Antibody variants against a winged helix DNA-binding protein

The target is a winged helix DNA-binding protein from Actinomycetes: MNGLDPILHQPTRLTVLAFLSGCQEAEFSVVRDYCQVSDSVLSKTAASLETVGYLRARKGYVGKRPRTWLSATSPGRAALAAHLAGLQRMAAAAEAAGSAAGPGPEPGSGPGGAEG

The starting antibody Fv, numbered sequentially along each chain, is: VH: QVQLQQSGPRLVRPSQTLSLTCAISGDSISTDQIAWSWIRQSPSRGLEWLGRTFYIDSWYNDYAVSVKSRITVNPDTSRNQFTLQLNSVTPEDTALYYCARTNLKEIIGAFDYWGQGTLVTVSS VL: QSALTQPASVSGSPGQSITISCTGTSSDVKNLDFVSWYQQHPDKAPKVLLYDVSKRPSGVSSRFSGSKSGNTASLTISGLQAEDQADYHCSSLGTYGLMVFGGGTKLTVL

This is the structural model for those sequences.
Amino acid sequence: MNGLDPILHQPTRLTVLAFLSGCQEAEFSVVRDYCQVSDSVLSKTAASLETVGYLRARKGYVGKRPRTWLSATSPGRAALAAHLAGLQRMAAAAEAAGSAAGPGPEPGSGPGGAEG
Amino acid sequence: QVQLQQSGPRLVRPSQTLSLTCAISGDSISTDQIAWSWIRQSPSRGLEWLGRTFYIDSWYNDYAVSVKSRITVNPDTSRNQFTLQLNSVTPEDTALYYCARTNLKEIIGAFDYWGQGTLVTVSS
Amino acid sequence: QSALTQPASVSGSPGQSITISCTGTSSDVKNLDFVSWYQQHPDKAPKVLLYDVSKRPSGVSSRFSGSKSGNTASLTISGLQAEDQADYHCSSLGTYGLMVFGGGTKLTVL
């Protein structure tokens, strides 16, 4: 199952990267609120994604207030796409295998239904 | 001051496993926001990144596609070192091998400390 | 996997400025998201000069500067000195999380 990324198996990491892949950047609090996590959980998640180069953090100010903006990198977007494609392939393979295994108990409608 | 000291055999026969060790001083292998890589250099291919190991909530690895089926990079936290194992070597694996630290704060492509290099020759 | 193209050699005279290019030629590296530059003297390990396109580690001379435009990153060495004669390598994180190095550039100081 090449294409599944162990870093992205963690649901919060996957959700953060997916959200950021849909925008150029987002303020930390916007990402936190979308993901419904605490500041500390998001901070840890962002650091993990930065570690592997999937995310950038940019610090700045709005007025006197410090702000952090998060963005997905090109490697991060590619890793997400590959991970999602891997999950889709796994689901398709499982469906094919399940269809070949056949349905559950048969209703007793064999070709010899002429017996009576 | 961070230093990376390499060790391992310099001659390996074809089909055998190439094994190298990188001992870390002045830092911990488990340091947050740091990854530990192996890189090799040959005249025909230049510098080539092979793989890395790093810790977040567990140990993770990333490997270059060209060697992915043959490579293992393992941390050894008790000895503060990490290893390269490259299976089924051929003369094409003859190269100068380096270990290096990836600094995550500036990270991804920033190998800020390098070992001294180990020239490994693969021949019969 | 070397999809980063560098000129094989460049030359300059002491006091001049020179520029070494690093071009991403594949979809894997063309965006140059994380570019770093390394100097390598003969028989020595590479040393980082720049990271994240243009940032200098502590202890690296301000004569080394970096930039990026489109699919090309550039290392500029101003006030060229004899000790700058070395091999120079660029690297980037590819779009699939793989680290990539350029082919290297030999700088000769004439």
């Amino acid at each position: 199952m090449n294409g599944l990324d162990p870093i992205l198996h963690q649901p919060t990491r996957l959700t953060v990267l997916a959200f950021l892949s849909g925008c150029q950047e987002a303020e930390f609090s916007v990402v936190r609120d979308y993901c419904q996590v605490s500041d500390s959980v998001l901070s840890k998640t962002a650091a993990s994604l930065e570690t592997v180069g999937y995310l950038r953090a940019r610090k700045g100010y709005v007025g006197k207030r410090p702000r952090t903006w998060l963005s997905a990198t090109s490697p991060g977007r590619a890793a997400l796409a590959a991970h999602l494609a891997g999950l889709q392939r796994m689901a398709a393979a499982a469906e094919a295998a399940g269809s070949a295994a056949g349905p559950g108990p048969e209703p007793g409608s064999g070709p010899g239904g002429a017996e009576g | 001051q961070v230093q990376l000291q390499q060790s391992g055999p310099r001659l390996v026969r074809p089909s055998q496993t190439l094994s190298l060790t990188c001992a870390i001083s002045g830092d911990s292998i488990s340091t947050d926001q740091i990854a530990w890589s192996w890189i090799r250099q040959s005249p025909s291919r230049g510098l080539e990144w092979l793989g890395r190991t790093f810790y977040i909530d567990s140990w993770y690895n990333d490997y270059a596609v060209s060697v992915k089926s043959r490579i293992t990079v393992n941390p050894d936290t008790s000895r503060n070192q990490f290893t390269l194992q490259l299976n089924s070597v051929t003369p094409e694996d003859t190269a100068l091998y380096y270990c290096a630290r990836t600094n995550l704060k500036e990270i991804i492509g920033a190998f800020d400390y390098w070992g001294q290099g180990t020239l490994v020759t693969v021949s019969s | 996997q070397s999809a980063l193209t560098q000129p094989a050699s460049v030359s300059g005279s002491p006091g001049q400025s020179i520029t070494i290019s690093c071009t991403g030629t594949s979809s894997d590296v063309k965006n140059l998201d994380f570019v770093s530059w390394y100097q390598q003297h003969p028989d020595k390990a590479p040393k980082v000069l720049l990271y994240d396109v243009s940032k200098r580690p502590s202890g690296v001379s301000s004569r080394f500067s970096g930039s990026k435009s489109g699919n090309t990153a550039s290392l500029t060495i101003s006030g060229l000195q004899a000790e700058d004669q070395a091999d120079y390598h660029c690297s980037s994180l590819g779009t699939y999380g793989l680290m990539v190095f350029g082919g290297g550039t030999k700088l000769t100081v004439l």

Every structure and every effect on binding here is a computational prediction, not a measurement.

Heavy-chain L104, in CDR-H3, rests against the target's helical residues E50 and T51. Does binding survive L104->M intact? Yes, and it is predicted to improve greatly, making this design the running best. Methionine keeps only the T51 contact, heavy-chain Q33 gains a hydrogen bond to target E50, and heavy-chain Y60 loses one to target R13. The flexible, unbranched side chain may fit the helix better and leave E50 accessible.

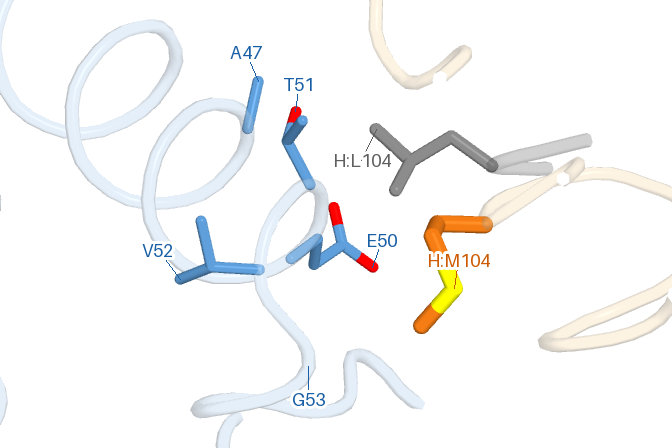
Heavy-chain L104->M, with the old side chain in gray, the new in orange, and target residues including E50 and T51 in blue. Only one of the repeated predictions is pictured each time, with dashes for its possible hydrogen bonds; the description keeps to bonds found in a majority of the models.

Heavy-chain Q33 touches target A47 and bonds to E50, while light-chain D33 touches target P75. Do heavy-chain Q33->N and light-chain D33->H sacrifice binding strength? Yes, predicted strength falls sharply. Asparagine bonds to target T51 instead, histidine lies against target S74 and P75, and heavy-chain F54 loses contact with T51. Either the shorter amide or the lost negative charge could be responsible.

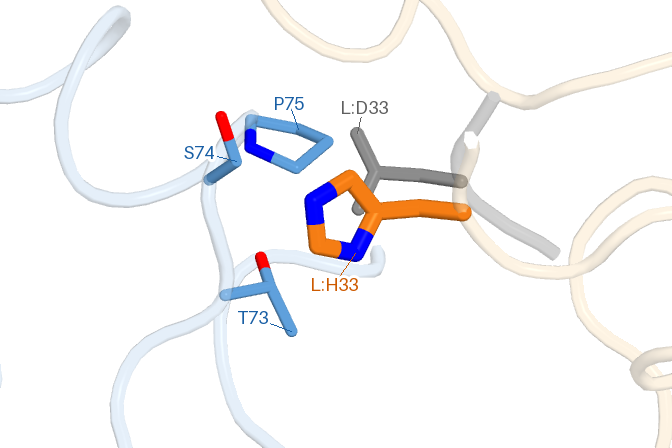
Light-chain D33->H beside target T73, S74 and P75.

In CDR-L3, light-chain L93 contacts target G53 and P75, and light-chain Y96 grazes target A78. Do L93->I and Y96->G weaken or strengthen the association? Neither, by prediction, so the running best stands. Isoleucine keeps only P75, and the glycine backbone bonds to target Y54. New hydrogen bonds from light-chain D33 may offset the lost packing and the lost bond between heavy-chain Q33 and target E50.

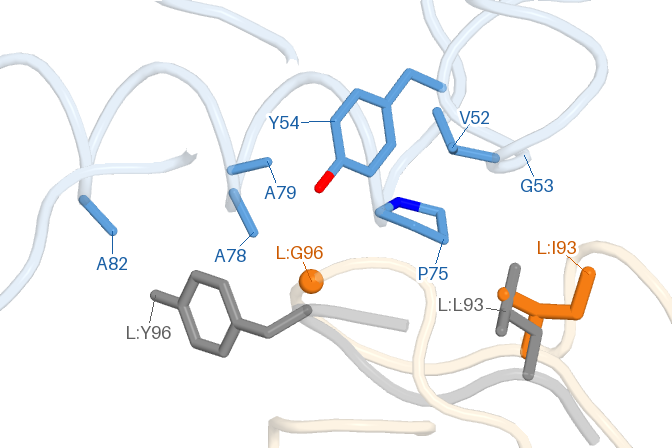
Light-chain L93->I and Y96->G with target G53, Y54, P75 and A78.

Heavy-chain T31 has no stable contact, while light-chain L93 still meets target G53 and P75. Does a design with heavy-chain T31->A and light-chain L93->M gain or lose affinity? It gains predicted affinity and becomes the running best. Alanine stays off the target, methionine keeps leucine's partners, and heavy-chain Q33 loses its bond to target E50. These contacts do not explain the gain.

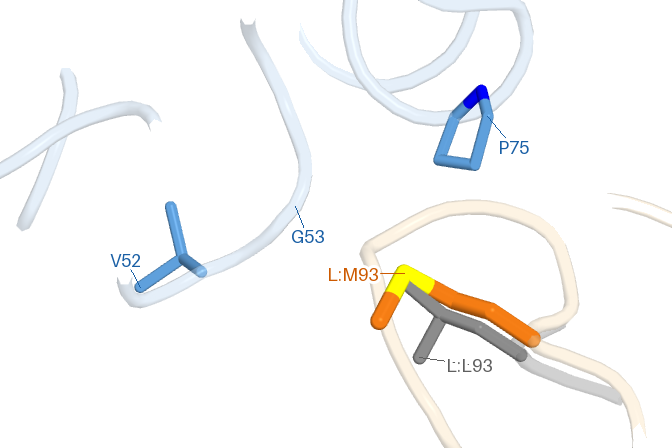
Light-chain L93->M near target V52, G53 and P75.

Heavy-chain Y60 lies against target P6 and I7, and light-chain F34 against target G53, R56 and T73. Assume heavy-chain Y60->R and light-chain F34->Y are introduced. Is binding predicted to drop? No, it stays level, and neither mutation is kept. Arginine retains I7 but sits near the target's positively charged R13, while tyrosine adds a hydrogen bond to the G53 backbone. Repulsion and bonding may roughly cancel.

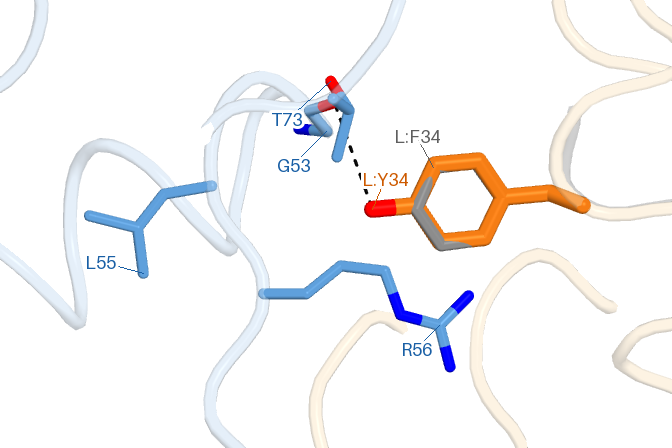
Light-chain F34->Y with target G53, R56 and T73.

Heavy-chain F54 nestles among target I7, T51 and V52, and light-chain D52 forms a salt bridge with target R56. Does binding survive heavy-chain F54->Y and light-chain D52->A intact? No, it is predicted to weaken severely. Tyrosine keeps the ring's partners, but alanine loses the bridge, and light-chain packing on target G53, P75 and A78 loosens. The missing carboxylate seems the likelier cause.

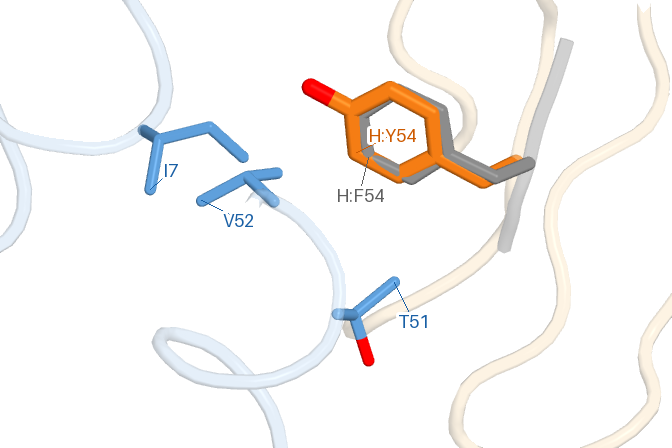
Heavy-chain F54->Y among target I7, T51 and V52.

Heavy-chain Y60 touches target P6 and I7, and light-chain M93 touches target G53 and P75. Does pairing Y60->R with M93->A cost binding strength? Yes, the computed loss is large. Arginine again approaches target R13, and alanine only brushes P75. Since Y60->R is tolerated alongside light-chain F34->Y, the trouble may be repulsion combined with lost packing, without that tyrosine's extra bond.

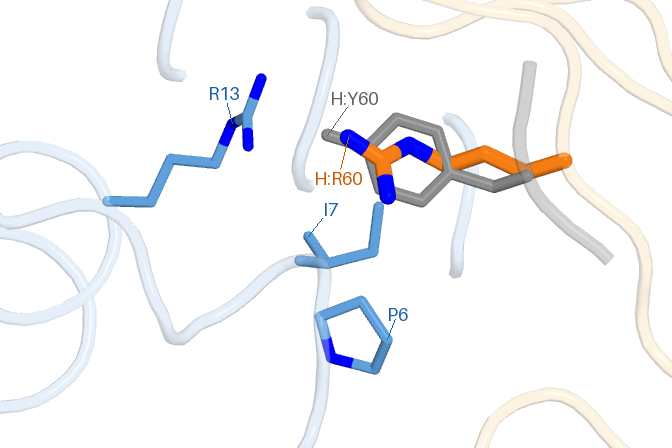
Heavy-chain Y60->R near target P6, I7 and R13.

Heavy-chain A35 makes no lasting contact, and light-chain D33, in CDR-L1, touches only target P75. Do heavy-chain A35->V and light-chain D33->E weaken or strengthen the association? They strengthen it in the prediction, and both join the running best. Glutamate bridges to target R56, lies against T73 and P75, and hydrogen-bonds to the side chain and backbone of S74. Its extra methylene plausibly brings the charge within reach. Valine only skims target T51, but heavy-chain R52 now engages target V52, so either mutation may contribute.

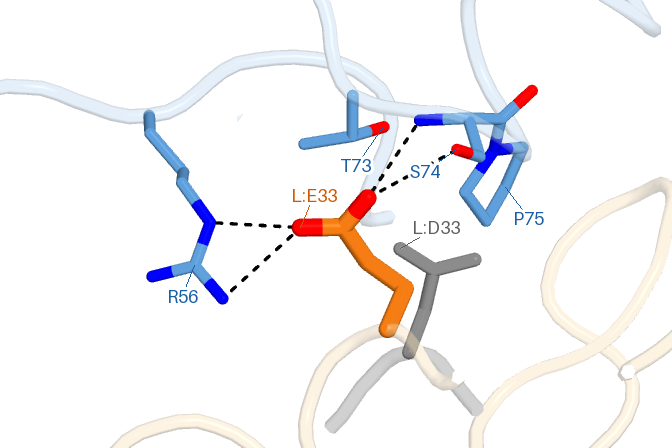
Light-chain D33->E with target R56, T73, S74 and P75.

In the running best, light-chain E33 holds that network, and heavy-chain Q33 touches target A47 and again bonds to E50. Does a design with heavy-chain Q33->K and light-chain E33->L gain or lose affinity? It loses a great deal of predicted affinity. Lysine forms a salt bridge with E50, but leucine keeps only the packing on target T73 and P75. The new bridge apparently cannot replace glutamate's polar bonds.

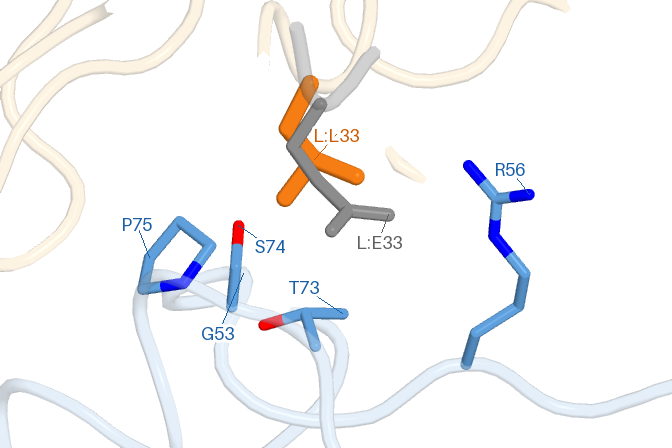
Light-chain E33->L beside target R56, T73, S74 and P75.

Light-chain G97 lightly brushes target V52, Y54 and P75. Suppose G97->L is introduced. Is binding predicted to drop? No, it holds level, and the running best stays. Leucine finds no stable partner, and light-chain Y96 loses contact with target A79 and A82, suggesting that this packing is dispensable.

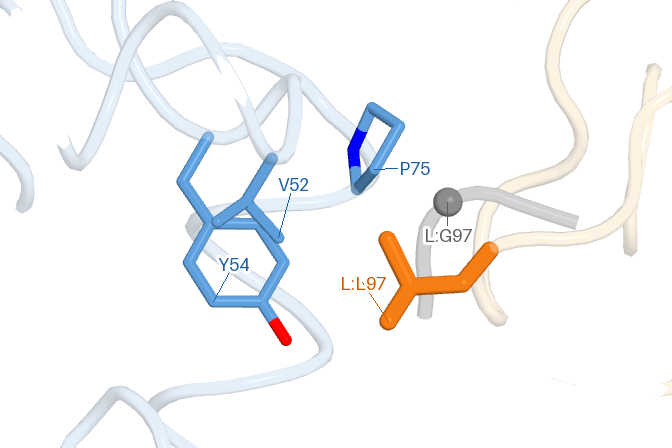
Light-chain G97->L near target V52, Y54 and P75.

Heavy-chain I34 grazes target T51, and heavy-chain F54 contacts target I7, T51 and V52. Does binding survive I34->Y and F54->Y? Yes, it is predicted to remain intact, though neither is carried forward. Heavy-chain Y34 has no stable contact, and heavy-chain Y54 keeps phenylalanine's partners. This tolerance further implicates light-chain D52->A in the earlier loss.

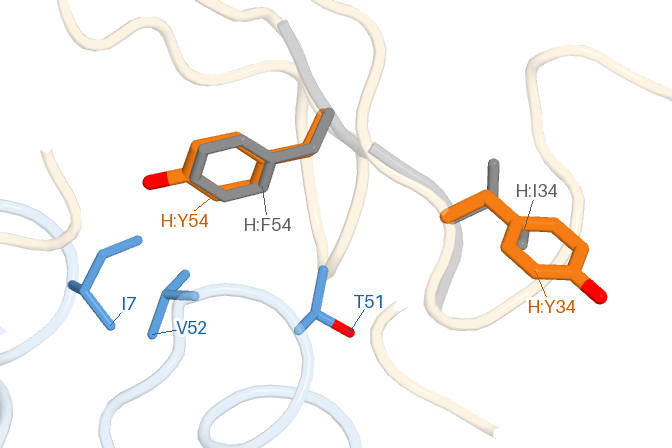
Heavy-chain I34->Y and F54->Y with target I7, T51 and V52.

Heavy-chain I56 rests on target R13, S48 and T51, and light-chain M93 on target G53 and P75. Do I56->L and M93->A sacrifice strength? No, predicted strength is preserved, leaving the running best unchanged. Leucine trades target R13 for I7, and alanine again scarcely reaches P75. The earlier loss involving M93->A therefore seems to depend on its companion mutation or the surrounding design.

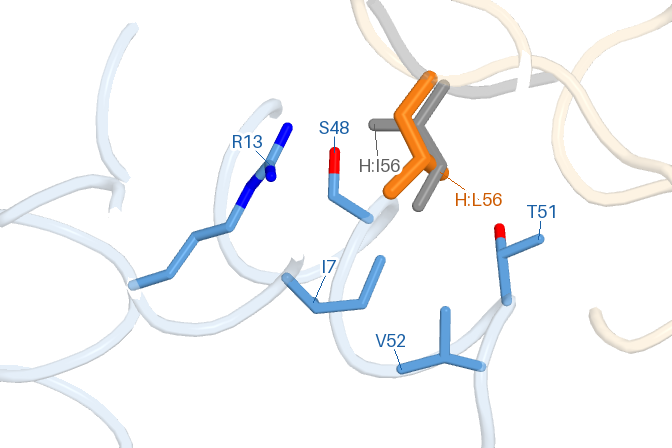
Heavy-chain I56->L among target I7, R13, S48 and T51.

Light-chain G94 makes only glancing contact with target P75. Does G94->Y weaken or strengthen the association? It is predicted to do neither and is not kept. Tyrosine also just skims P75, and light-chain N31 slips off target S74. The ring probably adds little buried surface.

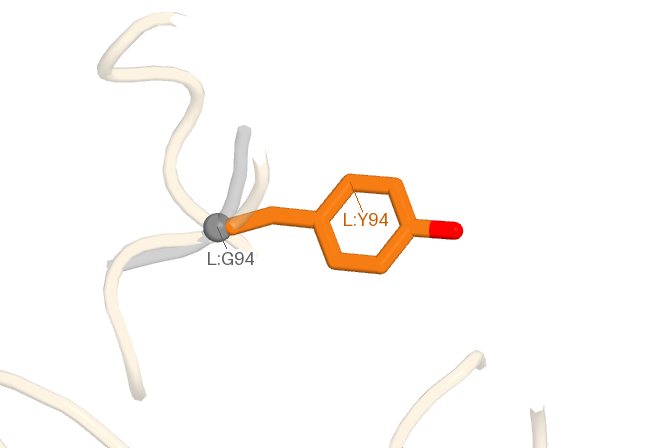
Light-chain G94->Y, with no target residue near enough to be drawn.

Heavy-chain Q33 touches target A47 and hydrogen-bonds to E50. Does Q33->R alone gain or lose affinity? Neither: predicted affinity is about the same, and glutamine stays. Arginine lies along target A47, E50 and T51 and forms a salt bridge with E50. The cost of stripping water from charged groups may cancel the attraction.

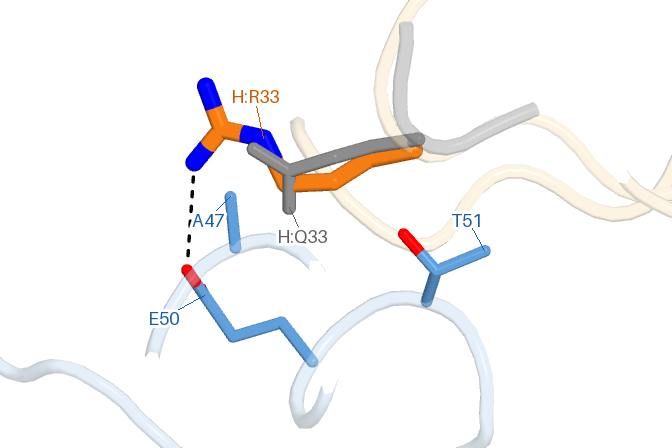
Heavy-chain Q33->R beside target A47, E50 and T51.

Heavy-chain I56 contacts target R13, S48 and T51, while light-chain G97 grazes target V52, Y54 and P75. With I56->P and G97->I, is binding predicted to drop? No, it stays level, and the running best holds. Proline keeps S48 and makes a backbone hydrogen bond to target K44, while isoleucine settles against target Y54. These gains may balance the lost packing.

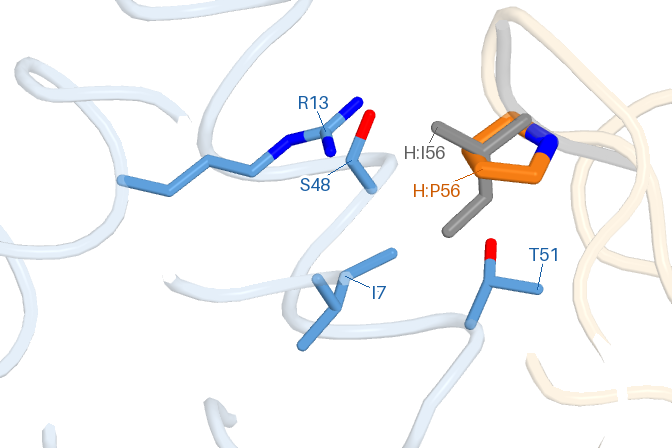
Heavy-chain I56->P near target I7, R13, S48 and T51.

Heavy-chain F54 sits against target I7, T51 and V52, and light-chain Y96 against target A79 and A82. Does binding survive F54->M and Y96->F intact? Yes, computed binding is about unchanged, and neither is adopted. Methionine gives up I7, while phenylalanine keeps both alanines. Apparently neither the heavy-chain ring nor the light-chain hydroxyl is essential.

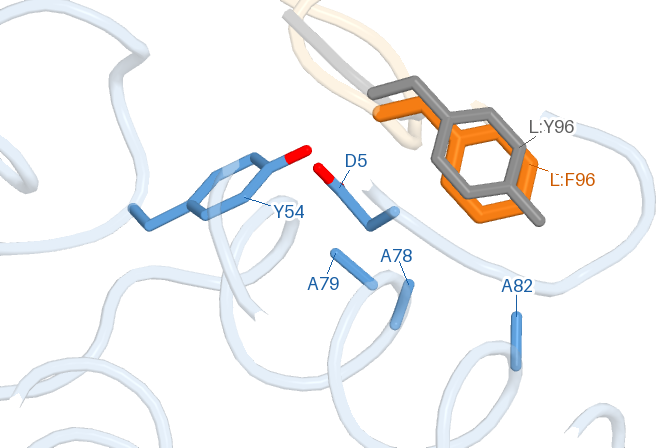
Light-chain Y96->F with target A78, A79 and A82.

The best design overall carries heavy-chain T31->A, A35->V and L104->M with light-chain D33->E and L93->M. It is predicted to bind far better than the start, with a confidently modelled interface.

Its sequence is: VH: QVQLQQSGPRLVRPSQTLSLTCAISGDSISADQIVWSWIRQSPSRGLEWLGRTFYIDSWYNDYAVSVKSRITVNPDTSRNQFTLQLNSVTPEDTALYYCARTNMKEIIGAFDYWGQGTLVTVSS VL: QSALTQPASVSGSPGQSITISCTGTSSDVKNLEFVSWYQQHPDKAPKVLLYDVSKRPSGVSSRFSGSKSGNTASLTISGLQAEDQADYHCSSMGTYGLMVFGGGTKLTVL

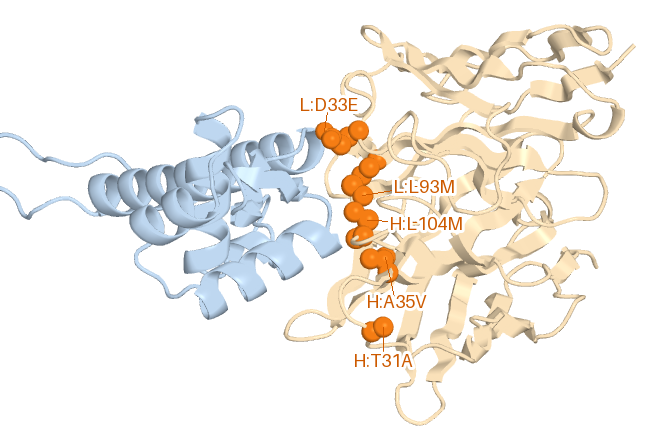
The final complex, with the target pale blue, the binder pale orange, and side chains that differ from the start as orange spheres.

So what does this target want? The predictions favor acidic side chains around its R56: light-chain D52, and a glutamate at light-chain 33 that also reaches target S74. Light-chain F34 and M93 cover the neighbouring target loops at G53 and P75. Against the helix bearing target T51, they favor methionine at heavy-chain 104, the only improvement traced to a single mutation, along with hydrophobic packing from heavy-chain 54 and 56, where several shapes are tolerated. Glutamine or arginine at heavy-chain 33 suits target E50. Heavy-chain D57 bridges to target R13 and heavy-chain R52 bonds to the target's V52 backbone, though neither is tested by mutation.

The predictions argue against removing either light-chain acid, and against placing a positive charge near target R13 while also trimming light-chain 93, although each warning rests on paired mutations. Extra bulk at light-chain 94 or 97 brings no predicted benefit.